The binder, a 64-residue minibinder with three helices, covers a surface of Staphylococcus aureus 8-amino-7-oxononanoate synthase that runs from an arginine-bearing helix across neighbouring loops and strands. Nonpolar side chains lie there among serines and positive charges.

Target sequence: MYFIKRNIEKLINADDRRTKLNSLSKYFNQKLKALNVNYNSSNSPIKFIEFDDIEAAENIHQTLLKHHVFTSYLRYPTVTKPMLRISLSYFHTEQDIDRLFEILHQED

Starting binder: SEQERLMERYAAIYRRLRELYEAGDVEGNAEEIDRLFNEAARVHDEYAAKFGEDAALDLHYEFA

Folding the sequences together gives this model.
């Protein structure tokens, strides 16, 4: 009963939630473009980012962990270039994304 | 159904990811975490291809 009731409520608000998540995904891509890194250009809410510079990847990974953004981080020898994977579930607004990227620039 | 199995798998992946995060040893679990994120991306993309991008966004919103 609770599961059925919850699903009905979600359907009522589905267009607003889909629009919001889609906008957040596009906004995150715009911010990644400014970092000059290789990233998946799709609008998937699961982002993966490839770095040429291990030091930059390490700094970003540690910053994300400090701010409670759970990431997957792999580096040589598991992969040839450092990689991060980030779920947009940790962001609810564009302001949340802005806050992350502001912090990343300050730690530079 | 195939749709229900993909939904259940997506939910299970994010349930496991939350468990690993709460345990606090992210570096010790890095390979499992990456496999889970990679699988979540595959499930999301398959779900979008079969049932539509809007449905996949709903799936992510619900379980991730």
């Amino acid at each position: 009963m609770y599961f059925i009731k919850r699903n009905i409520e979600k359907l009522i608000n589905a267009d607003d939630r889909r629009t919001k998540l889609n906008s957040l995904s596009k906004y995150f891509n715009q911010k990644l473009k400014a970092l000059n890194v290789n990233y998946n250009s799709s609008n998937s809410p699961i982002k993966f980012i490839e770095f040429d510079d291990i030091e930059a990847a390490e700094n970003i990974h540690q910053t994300l962990l400090k701010h409670h953004v759970f990431t997957s981080y792999l580096r040589y020898p598991t992969v040839t270039k450092p990689m991060l994977r980030i779920s947009l579930s940790y962001f609810h607004t564009e302001q949340d994304i802005d806050r992350l990227f502001e912090i990343l620039h300050q730690e530079d | 159904s195939e749709q229900e199995r993909l939904m259940e798998r997506y939910a299970a992946i994010y349930r496991r990811l939350r468990e690993l995060y709460e345990a606090g040893d992210v570096e010790g679990n890095a390979e499992e975490i990456d496999r889970l994120f990679n699988e979540a991306a595959r499930v999301h993309d398959e779900y979008a291809a079969k049932f539509g991008e809007d449905a996949a966004l709903d799936l992510h919103y619900e379980f991730a």

Every structure and binding effect described here is computed, not measured. Each round modifies the best design so far, called the reference, and is judged against it.

## Round 1: E53S

Binder Glu53, in helix 3, only grazes target Asn43. With serine there, the variant is predicted to bind less strongly than the reference. It cannot be placed reliably on the target, and so slight an original contact does not explain the loss.

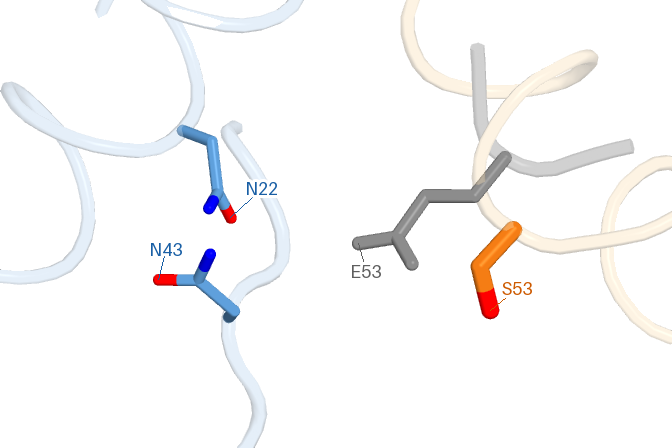
E53S near target Asn22 and Asn43, with the old side chain gray, the new one orange and target residues blue. Only one of the repeated predictions is pictured each time, with dashes for its possible hydrogen bonds; a bond that most other predictions lack is treated as absent in the text.

## Round 2: E27S+D34Y+A40Y

In the binder's loop, Glu27 has no steady partner. In helix 2, Asp34 hydrogen-bonds to target Ser72, touches Leu74 and forms a salt bridge with Arg85, while binder Ala40 brushes target Ile46. Predicted affinity is about unchanged, and the reference stays.

The binder sits differently, with Tyr34 against target His61 and Leu65, Tyr40 against target Ser87, and Ser27 just reaching target His68. The new packing may offset the lost polar bonds.

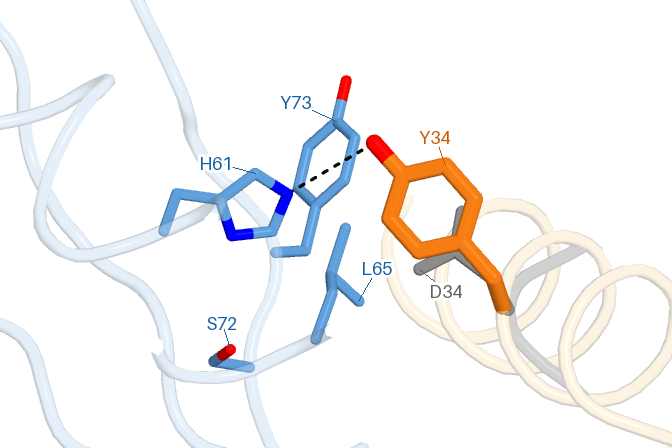
D34Y with target His61, Leu65, Ser72 and Tyr73, the old binder laid onto the new pose.

## Round 3: E53D

This substitution shortens binder Glu53, beside target Asn43, while keeping its charge. Computed binding is down, and no dependable pose emerges. Since serine and aspartate both fall short, length may matter here, though the contacts do not show why.

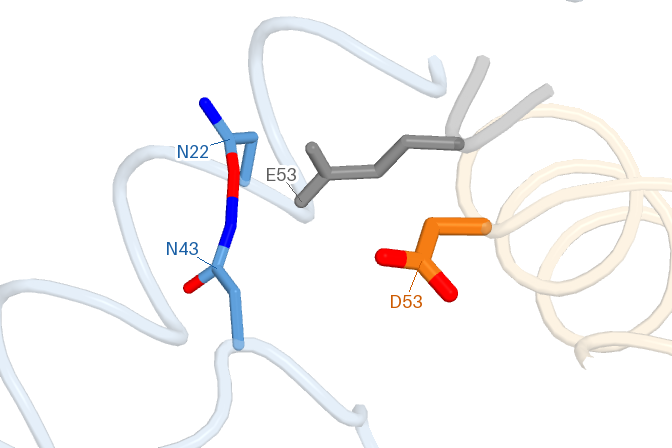
E53D near target Asn22 and Asn43.

## Round 4: E27D+H44Y

Binder Glu27 lacks a lasting contact, while His44, in helix 2, rests on target Pro45. Modelled in the complex, the variant appears to be a much stronger binder and becomes the reference.

Tyr44 covers both Ser44 and Pro45 of the target, and Asp27 grazes target His61. A larger ring plausibly fits this target loop better, but neither substitution is tested alone.

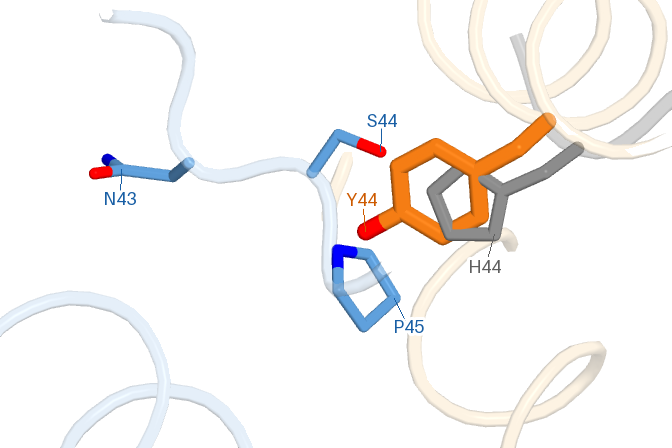
H44Y beside target Asn43, Ser44 and Pro45.

## Round 5: D27N+D34Y+E53N

Three binder acids are replaced: Asp27 and Glu53, which skim target His61 and Asn43 respectively, and Asp34, which engages target Ser72, Leu74 and Arg85. The predicted interface is far worse than that of the reference.

The variant has no reliable placement. Losing three negative charges near an arginine-rich surface may hurt, as may shortening residue 53 again, but these effects cannot be separated.

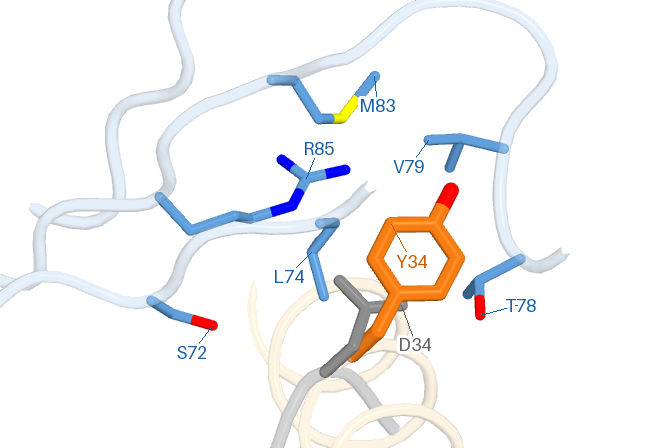
D34Y among target Ser72, Leu74, Thr78, Val79, Met83 and Arg85.

## Round 6: V26A

Val26, in the binder's loop, nestles against target Leu65 and Phe70. Expected affinity drops with alanine. The smaller residue holds no steady contact, probably because a lone methyl group cannot reach this nonpolar patch.

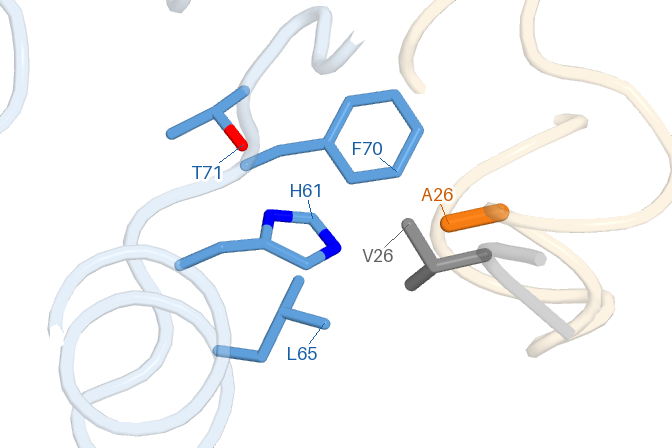
V26A near target His61, Leu65, Phe70 and Thr71.

## Round 7: F37M

Binder Phe37, in helix 2, lies across target Phe70, Thr71, Ser72, Arg85 and Ser87. The variant is predicted to bind about as strongly as the reference and is not kept.

Met37 retains those partners and adds target Ile86, while target Phe70 trades binder Ile33 for Tyr14 and Arg18. Flexible, nonpolar methionine seems able to stand in for the ring without improving on it.

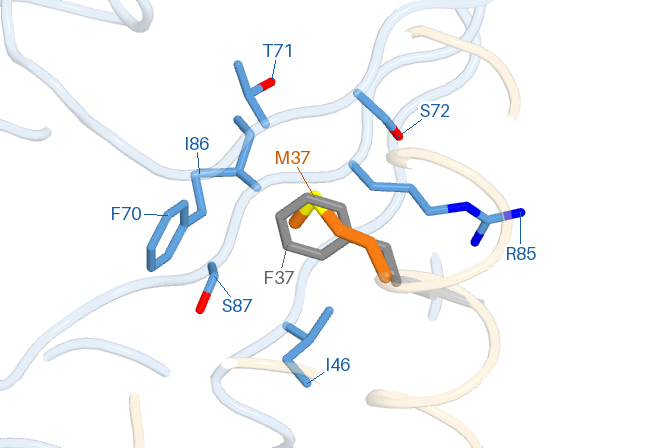
F37M among target Ile46, Phe70, Thr71, Ser72, Arg85, Ile86 and Ser87.

## Round 8: L57H

Binder Leu57, in helix 3, presses against Arg18 and Leu21 of the target helix. Histidine brings a large loss in predicted affinity, and the pose becomes uncertain. A flat, polar ring is probably a poor match for a leucine and the hydrocarbon stem of an arginine.

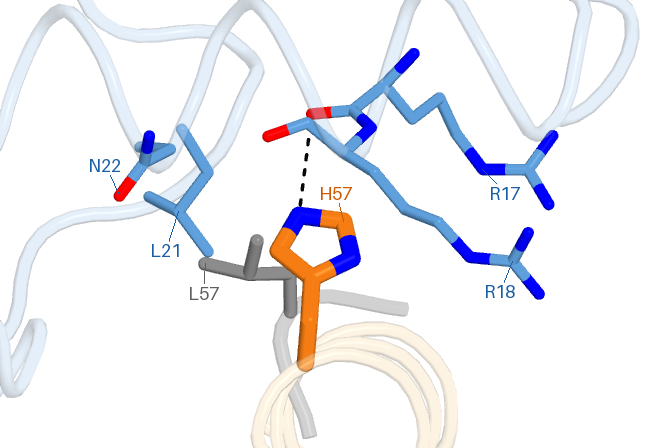
L57H facing target Arg17, Arg18, Leu21 and Asn22.

## Round 9: A40F+D58E

Binder Ala40 scarcely meets target Ile46, while Asp58, in helix 3, lies against target Arg18 and forms a salt bridge with it. Computed binding is sharply down.

No trustworthy pose is found. The longer acid may misalign the salt bridge, or phenylalanine may crowd the interface, although a variant with tyrosine at 40 held level in a different pose.

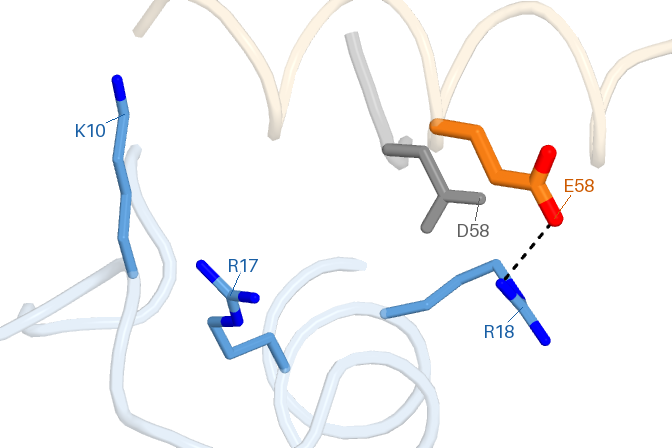
D58E near target Lys10, Arg17 and Arg18.

## Round 10: Y61N

Binder Tyr61, in helix 3, leans on target Arg17. The modelled variant appears to bind more strongly and becomes the reference.

Asn61 hydrogen-bonds to the backbone of target Arg17 and touches that residue, Leu21 and Tyr90. Binder His60 gains a hydrogen bond to the backbone of target Leu88, while binder Ile33 leaves target Phe70. The compact amide probably lets helix 3 settle where both bonds can form.

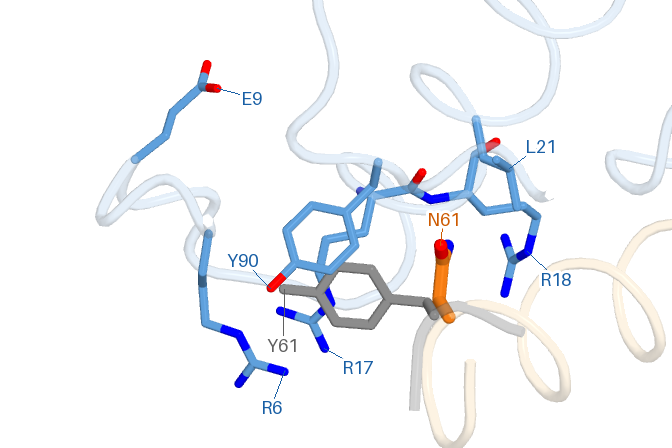
Y61N with target residues including Arg17, Arg18, Leu21 and Tyr90.

## Round 11: F37M+H60E

Binder Phe37 contacts target Phe70, Ser72, Arg85 and Ser87. Binder His60 sits against target Leu21 and Pro45 and bonds to the Leu88 backbone. The predicted interface is far worse than that of the reference.

The variant cannot be positioned with confidence. Because F37M alone was neutral in an earlier reference, suspicion falls on H60E, which would put a charge between nonpolar residues.

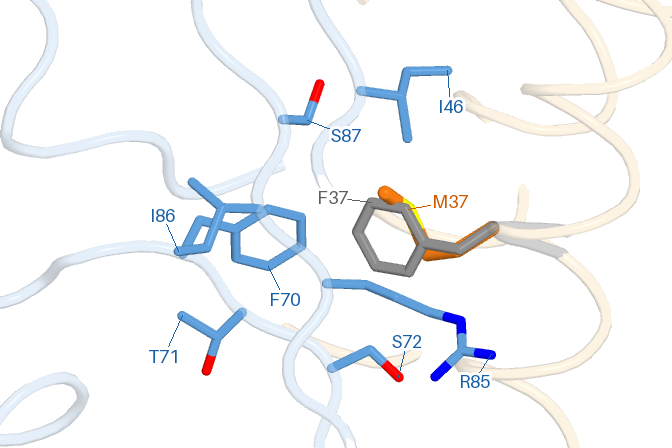
F37M with target residues including Phe70, Ser72, Arg85 and Ser87, the variant laid onto the earlier design's pose.

## Round 12: E22H+H60V

Binder Glu22, in helix 1, has no regular partner, whereas His60 meets target Leu21, Pro45 and Leu88. Expected affinity falls steeply.

Val60 still touches target Leu21 and Pro45, but its side chain cannot hydrogen-bond, and His22 stays unengaged. Helix 2 also loses contacts with target Ile46, Ser72 and Ser87. The missing bond to the target backbone is a likely cause, though not an isolated one.

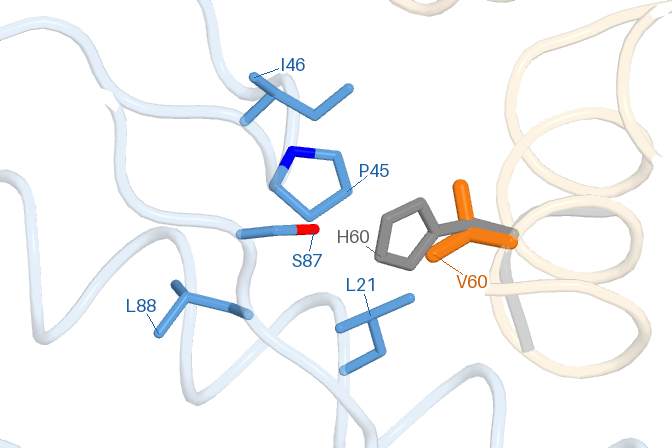
H60V among target Leu21, Pro45, Ile46, Ser87 and Leu88.

## Round 13: R18Y+V26L+D34N

In the current reference, the binder's own Arg18, in helix 1, and Val26 make no steady contact. Binder Asp34 touches target Leu74 and pairs with Arg85. The variant is predicted to bind more strongly and becomes the reference.

Tyr18 and Leu26 remain unengaged, while Asn34 gives up the salt bridge and lies against target Leu74 and Thr78. Binder Asp27 now pairs with target Arg75, and binder Tyr10 and Ala30 reach target Ile46 and Thr78 respectively. Some packing against target Phe70, Ser72 and Ser87 is lost. This redistribution may explain the gain, which belongs to the three substitutions together.

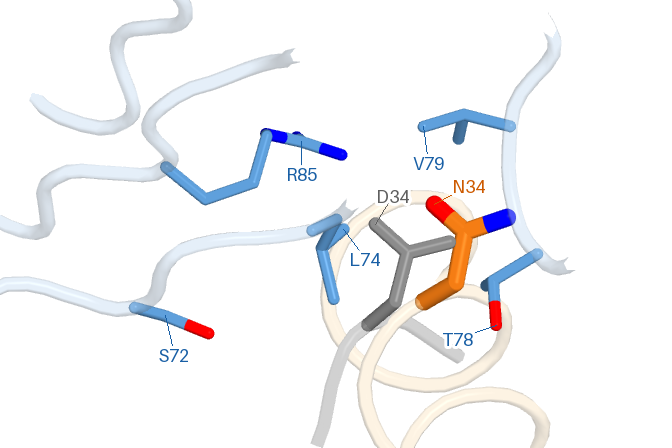
D34N among target Ser72, Leu74, Thr78, Val79 and Arg85.

## Round 14: Y14F

Binder Tyr14, in helix 1, touches and hydrogen-bonds to target Ser87. Removing its hydroxyl gives a loss in predicted affinity.

Phe14 meets target Phe70 instead, as do binder Leu17 and Tyr18, while binder Ala30 and Glu31 leave target Thr78. The hydroxyl appears to help position the binder in a way that added nonpolar contact does not replace.

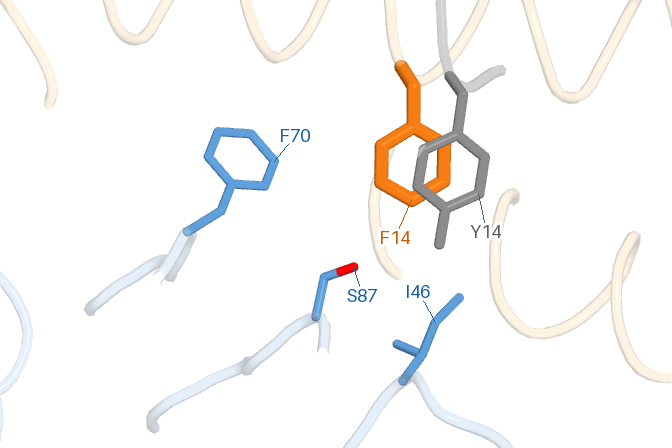
Y14F near target Ile46, Phe70 and Ser87.

## Round 15: Y44E+L57M

Binder Tyr44 covers target Ser44 and Pro45, and binder Leu57 fits against target Arg18, Leu21 and Asn22. Computed binding is far down.

The pose shifts: Glu44 touches target Ile46 and forms a salt bridge with Arg85, while Met57 moves onto target Ser44 and Pro45. The bridge to target Arg75 breaks. One new charge pair apparently cannot make up for two displaced packing residues.

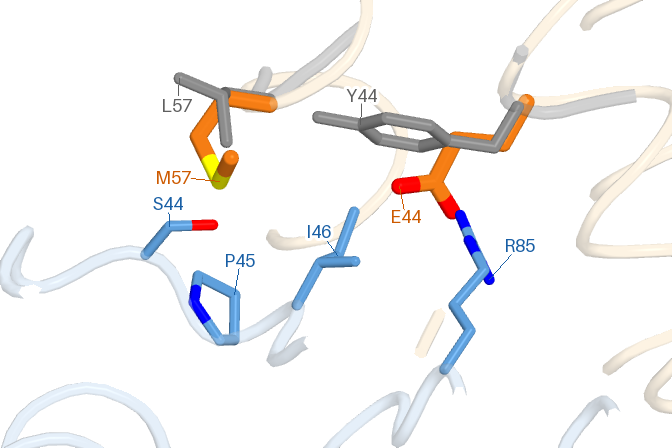
Y44E+L57M with target Ser44, Pro45, Ile46 and Arg85, the old binder laid onto the new pose.

## Round 16: F37M+N38Y

Binder Phe37 rests on target Ser72 and Arg85, and its helix 2 neighbour Asn38 hydrogen-bonds to that arginine. The modelled variant appears to be a weaker binder.

Met37 spreads over target residues 70 to 72 and 85 to 87, and Tyr38 touches target Arg85 without the hydrogen bond. Helix 1 trades packing on target Ile46 and Ser87 for Phe70, and the bridge to target Arg75 is lost. N38Y is the likelier cause, given the earlier neutral result for F37M.

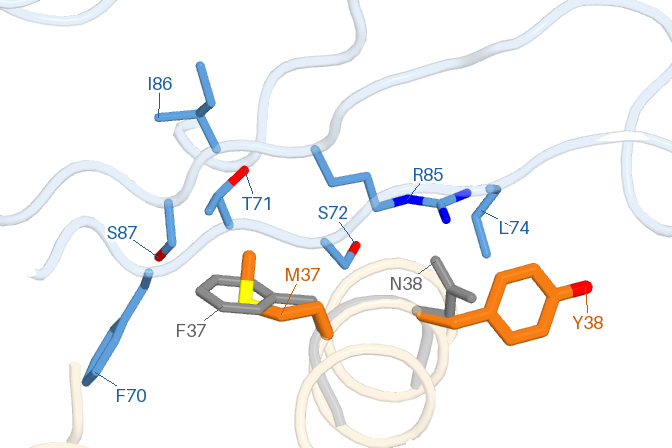
F37M+N38Y with target residues including Phe70, Ser72, Arg85 and Ser87, the old binder laid onto the new pose.

## What the predictions favor

The best design comes from round 13 and carries R18Y+V26L+E27D+D34N+H44Y+Y61N. It is predicted to bind far better than the starting binder, with a confidently modelled interface.

Final sequence: SEQERLMERYAAIYRRLYELYEAGDLDGNAEEINRLFNEAARVYDEYAAKFGEDAALDLHNEFA

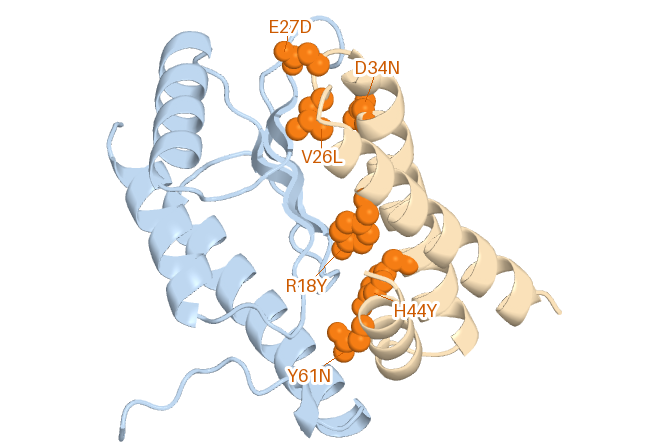
The final complex, with the target pale blue, the binder pale orange and side chains that differ from the start as orange spheres.

Along the target helix, the predictions favor leucine at binder position 57, aspartate at 58 opposite target Arg18, and side chains that hydrogen-bond to the target backbone: histidine at 60 and asparagine at 61. Over the loops and strands, they favor tyrosine at 44 against target Pro45, tyrosine at 14 bonded to target Ser87, a large nonpolar residue at 37 and a small amide at 38 for target Arg85. Aspartate at 27 and asparagine at 34 suit the target loop bearing Arg75 and Thr78. The preferences at 27, 34, 38, 44, 58 and 60 rest on combined substitutions and are less certain.

The predictions argue against shortening binder Glu53, trimming position 26 to alanine, putting a polar ring at 57, or giving up the hydrogen bonds at 14, 38 and 60 for packing alone.